# Fitting a minibinder to adenosylcobinamide kinase

How can a small protein cover a surface where greasy side chains lie among charged and polar ones? Burying hydrocarbon is generally favourable, but polar groups stripped of water need new partners. This site on a Bacillaceae adenosylcobinamide kinase poses that problem to a 74-residue helical binder. Nothing here is measured: all structures and effects on binding are computed.

Target sequence: MGRHVLTFISGGARSGKSDWAEQFVLTQKEHPVYLATARVTDAEMESRITKHREDRNSRFQLTEEPVNLLDVLPEQGAVLLDCLTIWTANLLYQEHYSEQQVADALEAFLDEARRRELLLTIVSNDVNEAVLPDSVEVHRYVKVLEAGHRLLAKRADNVYQLQAGIPVCWKGKSL

Starting binder: MEEAYKKFVKRILEATPSERTEVYKEQSKKVAALSDDDLQEFIELKKKYPPADGIAMVLVYSILKEELERRKKQ

Computed backbone of the complex, before any changes:
């Protein structure tokens, strides 16, 4: 019998959040799904990513899906979504979703993961690290992403923040 | 034009958080100097080769959209 657990992991650039999240999920299931939302389109970038991907492939089932996460969600087991920040940008700026459509997509993804009783871990970035350009689109992105973070913090069973490689538990099981 | 687009994206990807506003202004000026045809090619290349970073994707989109809107007002 599977049990649904939602874990939200955040952190700034170079916080170690992705590496930590990978190790966290590997303690929960053998061969979890690694759901990557980045598109790989540059030969030099592809070579660097391929070396990391080959290591990850031995321990994860790697799936690349920038947009339609429900199409690739497994029927059971554990999933690591890496990452919400890129997925949100894909929806807004590649697929031209409205703010409401992004919110609806996140809700639908979370609801389906719960229905399938998945162990779901979602990685995202803190976006208030520095001054951003005064741009309508940047403000819109931050607004939408922060709404998604609030939803995750509300729905998640566990919330961790990575600070310089050290996890801080804001909600759920202490580390 | 593909190489010019990739340089544009690379400059934005390489910007540190403290450099972003200056790099945004710098790249906005370069985009403003593009012909109408080259600007449209940048827009199509963005669809084919989107930045692999959420903040960079937003910055690239914003620069191109603001320039399109400025030209529309002329």
């Amino acid at each position: 019998m599977g049990r649904h657990v939602l874990t939200f992991i955040s952190g700034g650039a170079r916080s170690g959040k992705s590496d930590w999240a990978e190790q966290f999920v590997l303690t929960q299931k053998e061969h979890p799904v690694y759901l990557a939302t980045a598109r790989v389109t540059d030969a030099e970038m592809e070579s660097r990513i391929t070396k990391h991907r080959e290591d990850r492939n031995s321990r994860f089932q790697l799936t690349e899906e920038p947009v339609n996460l429900l199409d690739v969600l497994p029927e059971q087991g554990a999933v690591l979504l890496d990452c919400l920040t890129i997925w949100t940008a894909n929806l807004l700026y590649q697929e031209h979703y409205s703010e409401q459509q992004v919110a609806d997509a996140l809700e639908a993804f979370l609801d389906e993961a719960r229905r399938r009783e998945l162990l779901l871990t979602i990685v995202s970035n803190d976006v208030n690290e520095a001054v951003l350009p005064d741009s309508v689109e940047v403000h819109r992105y931050v607004k939408v992403l922060e709404a998604g973070h609030r939803l995750l913090a509300k729905r998640a069973d566990n919330v961790y923040q990575l600070q310089a490689g050290i996890p801080v538990c804001w909600k759920g099981k202490s580390l | 034009m593909e190489e010019a687009y990739k340089k544009f994206v690379k400059r934005i990807l390489e910007a540190t958080p403290s450099e972003r506003t200056e790099v945004y202004k710098e790249q906005s000026k370069k985009v403003a100097a593009l012909s109408d045809d080259d600007l449209q090619e940048f827009i199509e290349l963005k669809k084919k080769y989107p930045p692999a970073d959420g903040i960079a994707m937003v910055l690239v989109y914003s620069i191109l959209k603001e320039e399109l809107e400025r030209r529309k007002k002329q």

Each variant is made from, and compared with, the best design so far, called the reference.

## 1. p.Ile55Met

Q: After p.Ile55Met, how well does this binder bind?

A: Far better, by prediction, and this becomes the reference. In binder helix 4, Ile55 rests against target Tyr141; methionine keeps that contact and adds Val138. Its longer, unbranched chain probably fits this hydrophobic patch better. Binder helix 2 also gains contacts, while binder Lys46 loses a hydrogen bond to the target backbone.

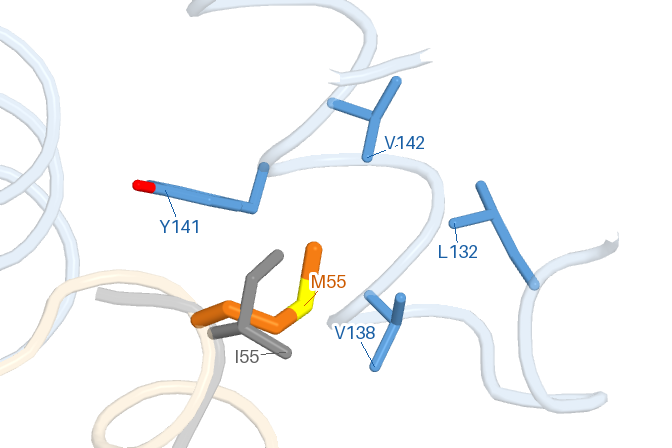
The p.Ile55Met change, old side chain gray and new orange, with target Leu132, Val138, Tyr141 and Val142 in blue. Each close-up shows one of several predicted models, with close polar atoms joined by dashes; the text counts only contacts that most of the models share.

## 2. p.Tyr49Gln and p.Gly54Glu

Q: Do these changes tend to improve or spoil binding?

A: They are predicted to spoil it badly. Loop residue Gln49 only grazes target Thr41, where tyrosine packs. Glu54 reaches target Cys83, Thr85, Ile86 and Asn125 and forms a salt bridge with Lys17, but the binder shifts and its Met55 leaves target Tyr141. Making room for glutamate may cost more than it earns, though neither change is isolated.

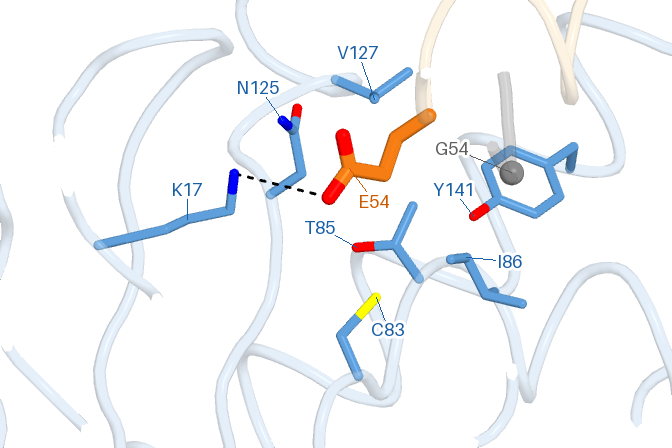
The p.Gly54Glu change with target Lys17, Cys83, Thr85, Ile86 and Asn125.

## 3. p.Met57Gln and p.Leu59Met

Q: How does this pair affect the thermodynamic favourability of binding?

A: Computed favourability rises, and both changes are carried forward. Like methionine, Gln57 lies against target Ala89, but its amide turns simple contacts with Asn90 and Gln94 into hydrogen bonds. Met59 gives up leucine's contact with target Pro133 and merely brushes Val138. The polar match is a plausible cause, but credit cannot be divided.

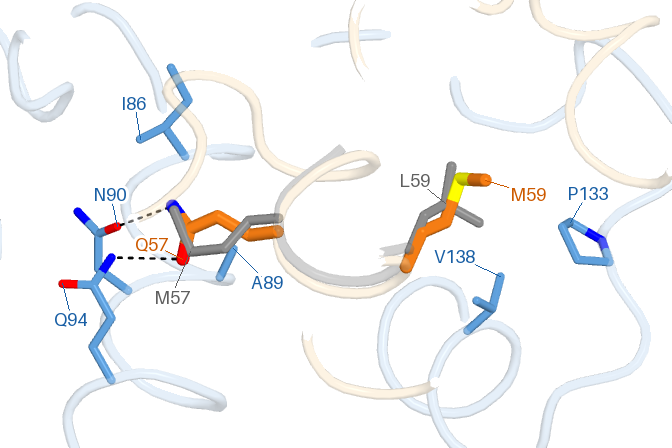
The p.Met57Gln and p.Leu59Met changes with target Ala89, Asn90, Gln94, Pro133 and Val138.

## 4. p.Pro50Ala and p.Val58Arg

Q: Do these changes compromise binding relative to the reference?

A: Yes, severely in the prediction, which finds no reliable placement for the binder. In the reference, Pro50 meets target Thr41 and Gln94, while Val58 nestles among target Tyr93, Glu137, Val138 and Tyr141. Arginine may be too long and polar for that space; losing proline could also loosen the binder's loop.

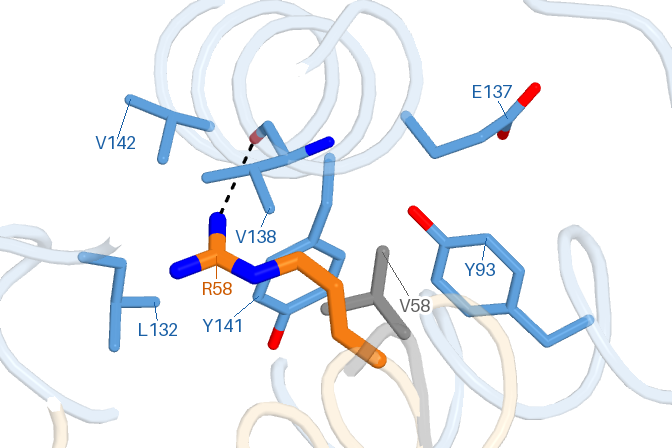
The p.Val58Arg change with target Tyr93, Glu137, Val138 and Tyr141.

## 5. p.Ala52Asn and p.Gln57Glu

Q: Can I order this variant without worrying about losing binding?

A: Yes, binding is expected to hold about steady, so the reference stays. Where alanine hardly reaches, Asn52 contacts target Ala38 and hydrogen-bonds to the Arg39 backbone. Glu57, whose carboxylate cannot donate hydrogen bonds, keeps the bond to target Gln94 but loses Asn90. Gain and loss may cancel, or both may be small.

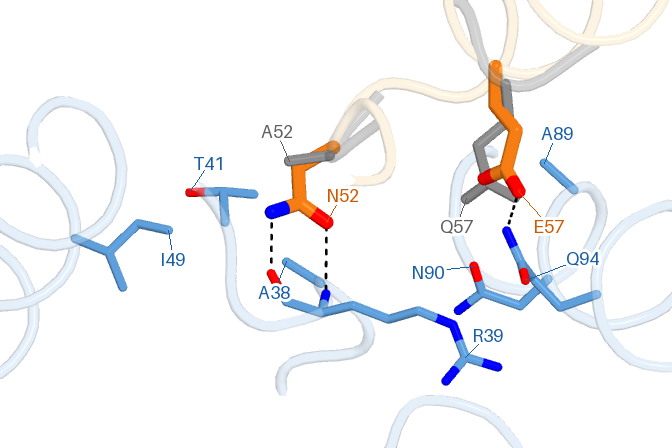
The p.Gln57Glu and p.Ala52Asn changes with target Ala38, Arg39, Asn90 and Gln94.

## 6. p.Asp53Glu and p.Val58Phe

Q: How would this pair alter engagement with the target?

A: Modelled engagement weakens sharply, leaving no trustworthy bound arrangement. Loop residue Asp53 only skims target Ile86, whereas Val58 is surrounded by target side chains, including Tyr93 and Tyr141. A phenyl ring might overcrowd them, although Glu53 may share the blame.

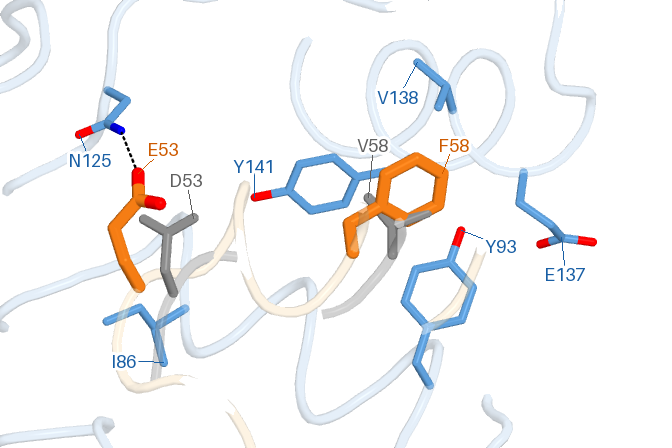
The p.Val58Phe and p.Asp53Glu changes with target Ile86, Tyr93, Val138 and Tyr141.

## 7. p.Ala52Asn

Q: With p.Ala52Asn alone, how well does the binder bind?

A: About as well as before, by prediction, and the change is not kept. The longer side chain settles against target Ala38, this time without the hydrogen bond to Arg39. That extra contact apparently adds little.

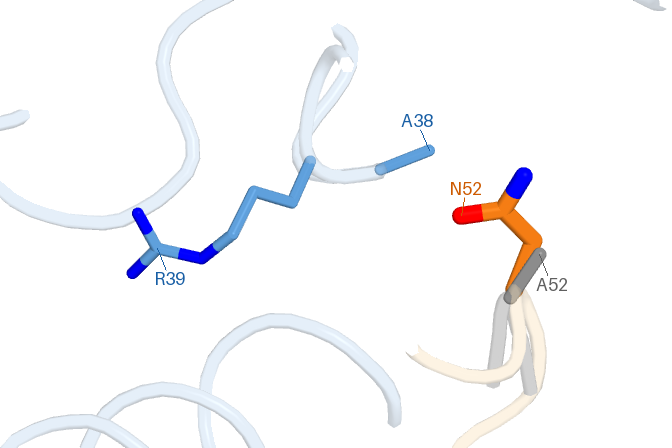
The p.Ala52Asn change with target Ala38 and Arg39.

## 8. p.Arg20Lys

Q: Does p.Arg20Lys tend to improve or spoil binding?

A: It spoils predicted binding. In binder helix 2, Arg20 lies against target Pro133; lysine only grazes it and Val131. A new hydrogen bond from binder Thr21 to the target Leu132 backbone does not compensate. Since charge is conserved, arginine's broad, flat tip probably matters.

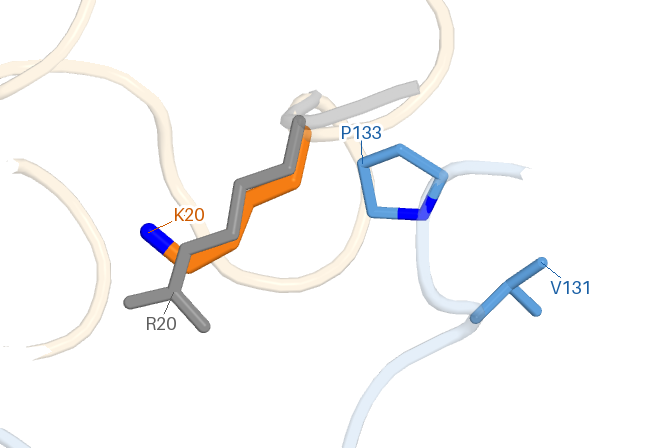
The p.Arg20Lys change with target Val131 and Pro133.

## 9. p.Met59Glu and p.Tyr61Lys

Q: What happens to the favourability of binding with this pair?

A: It is computed to fall. Lys61 retains tyrosine's contact with target Tyr93 but loses Glu137, despite their opposite charges. Glu59 remains marginal, near nonpolar target Pro133 and Val138, and binder Gln57 loses target Ala89 and Asn90. Either the missing ring or the added charges could be responsible.

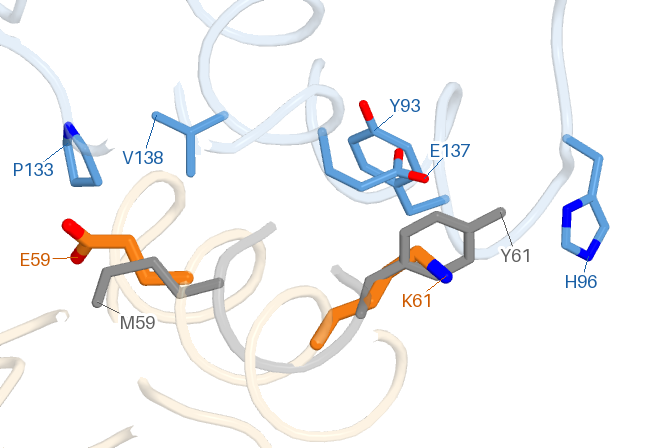
The p.Tyr61Lys and p.Met59Glu changes with target Tyr93, Pro133, Glu137 and Val138.

## 10. p.Tyr49Trp and p.Asp53Leu

Q: Do these loop changes compromise binding?

A: Yes, the predicted loss is large. Trp49 meets target Thr41 as tyrosine does, and Leu53, like aspartate, scarcely reaches the target. The contacts do not explain this result. Aspartate often stabilises the start of a helix, so Asp53 might support binder helix 4.

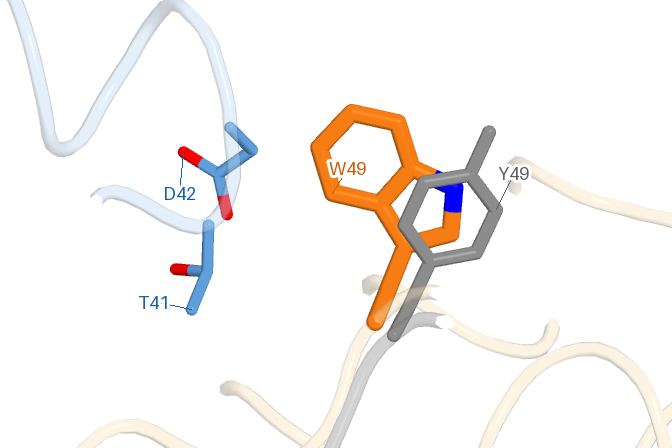
The p.Tyr49Trp change with target Thr41 and Asp42.

## 11. p.Pro50Asn and p.Asp53Ile

Q: Can I order this pair without risking binding?

A: No, binding is expected to drop steeply. Asn50 trades proline's packing against target Thr41 and Gln94 for glancing contacts, and Ile53 finds no lasting partner. Rigid proline and polar aspartate may both shape this binder loop, but their effects are not separated.

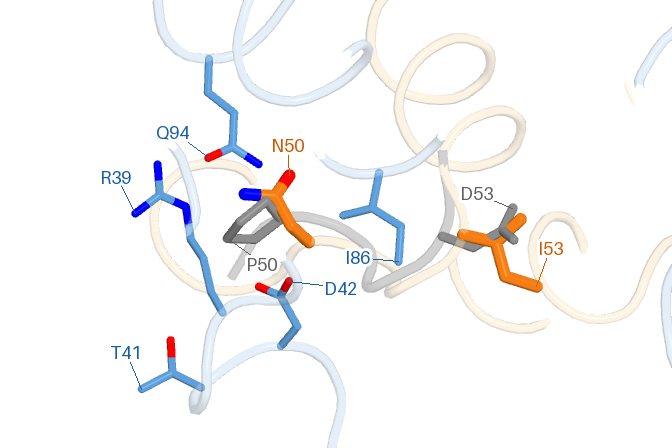
The p.Pro50Asn and p.Asp53Ile changes with target Thr41, Asp42, Ile86 and Gln94.

## 12. p.Thr21Val and p.Ala52Asn

Q: How would these changes affect engagement with the target?

A: They strengthen modelled engagement, and both join the reference. Thr21 only skims the target loop from Val131 to Pro133; valine, with a methyl replacing the hydroxyl, packs against Val131. Asn52 again meets target Ala38. Because p.Ala52Asn alone makes little difference, valine's hydrophobic contact likely supplies the gain, though the two could cooperate.

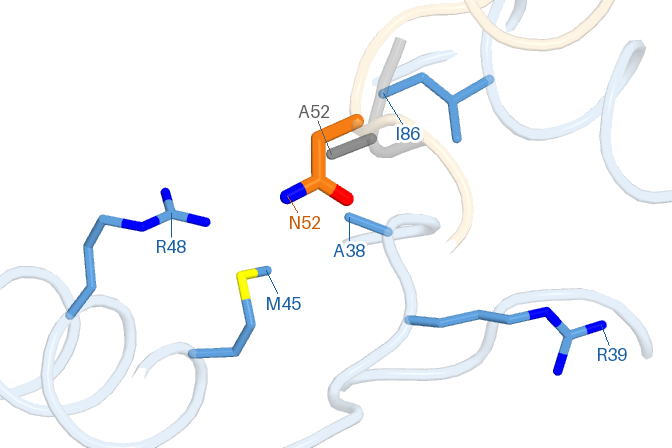
The p.Ala52Asn change with target Ala38, Arg39 and Met45.

## 13. p.Gly54Val and p.Glu66Ala

Q: After these changes, how well does the binder bind?

A: Far less well, by prediction, and no dependable placement emerges. Gly54 lies close to target Thr85, Ile86, Ala89 and Tyr141, where a branched side chain probably lacks room. Glu66 only brushes target Ser135, making its replacement a less likely, but possible, cause.

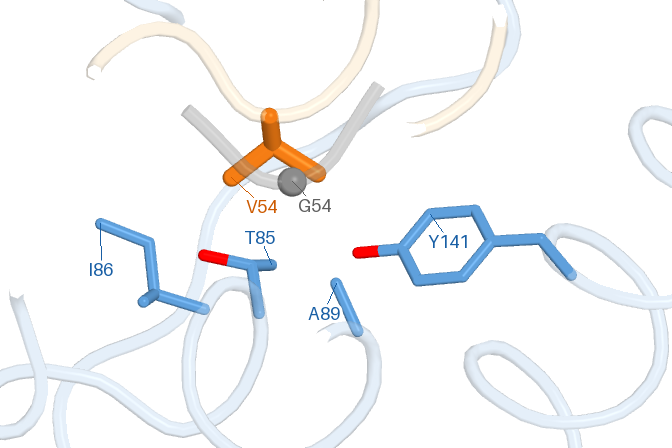
The p.Gly54Val change with target Thr85, Ile86, Ala89 and Tyr141.

## 14. p.Lys48Gln and p.Tyr61Asn

Q: Would you expect this pair to improve or spoil binding?

A: It is predicted to spoil it. Position 48, in binder helix 3, hardly reaches target Thr41 with either residue. Asn61 keeps target Tyr93 but loses Glu137, as lysine does, suggesting that tyrosine's ring usefully spans both.

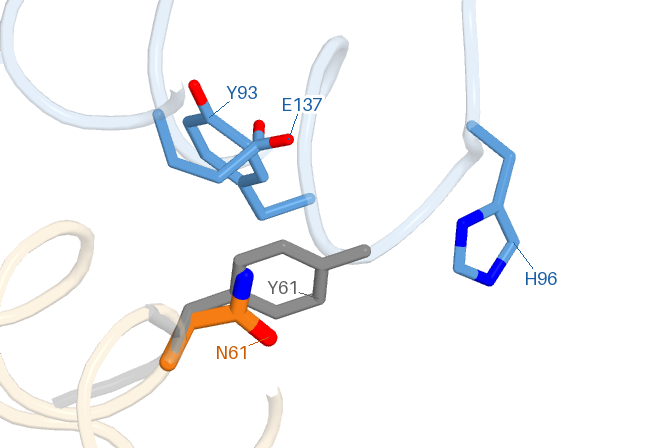
The p.Tyr61Asn change with target Tyr93, His96 and Glu137.

## 15. p.Met55Phe and p.Met59Asp

Q: How does the favourability of binding respond to this pair?

A: Computed favourability goes down. Phe55 keeps target Tyr141 and adds Thr85, Asn125 and Leu145, but gives up Val138. Asp59, marginal like methionine, brings charge near target Pro133 and Val138. A poorly fitting ring or an unpartnered charge may outweigh the added contacts.

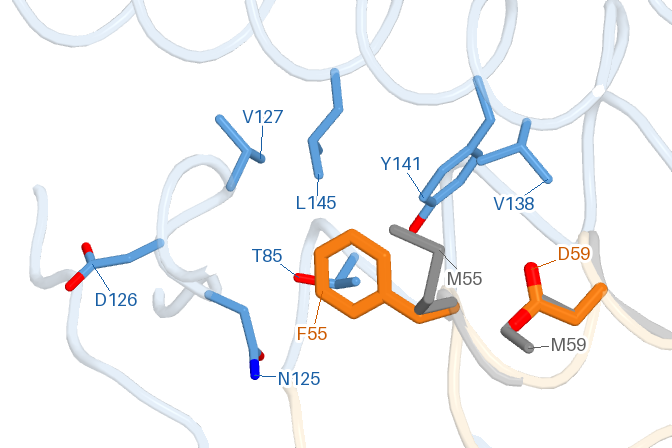
The p.Met55Phe and p.Met59Asp changes with target Thr85, Asn125, Val138, Tyr141 and Leu145.

## 16. p.Tyr24Leu

Q: Does p.Tyr24Leu compromise binding relative to the reference?

A: Yes, predicted binding weakens. In binder helix 2, Tyr24 covers target Pro133 and Ser135, while leucine reaches only Pro133. The longer, flatter side chain seems better suited to this target loop.

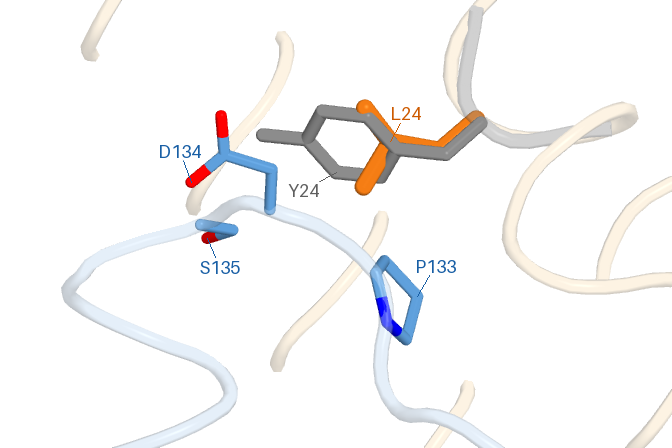
The p.Tyr24Leu change with target Pro133, Asp134 and Ser135.

## What this target wants

The best design is variant 12, predicted to bind far better than the start. It carries p.Thr21Val, p.Ala52Asn, p.Ile55Met, p.Met57Gln and p.Leu59Met.

Final binder: MEEAYKKFVKRILEATPSERVEVYKEQSKKVAALSDDDLQEFIELKKKYPPNDGMAQVMVYSILKEELERRKKQ

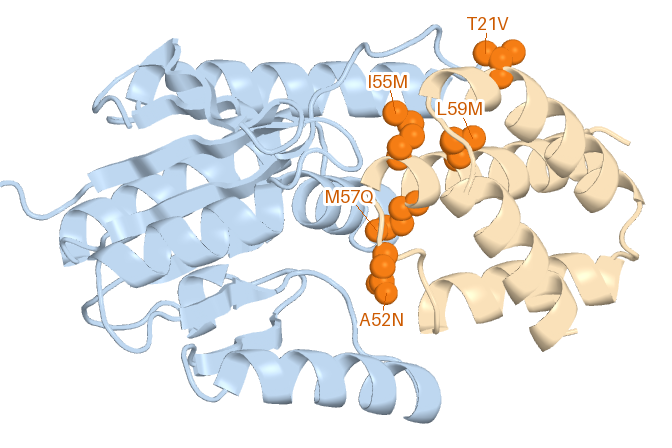
The whole final complex, target pale blue and binder pale orange, with side chains that differ from the start as orange spheres.

In binder helix 4, the predictions favour flexible, hydrophobic Met55 and compact Val58 against target Val138 and Tyr141, an amide at 57 for target Asn90 and Gln94, and aromatic Tyr61 across target Tyr93 and Glu137. Binder Ser62 hydrogen-bonds to target Ser135 and binder Lys65 pairs with target Glu137, though neither is varied.

In helix 2, they favour flat Arg20 and Tyr24 against target Pro133, and nonpolar Val21 against target Val131.

They disfavour added bulk at binder positions 54 and 58, acids at 59, and replacing loop residues Tyr49, Pro50 or Asp53. These cautions all come from paired changes, so each is tentative for any single position.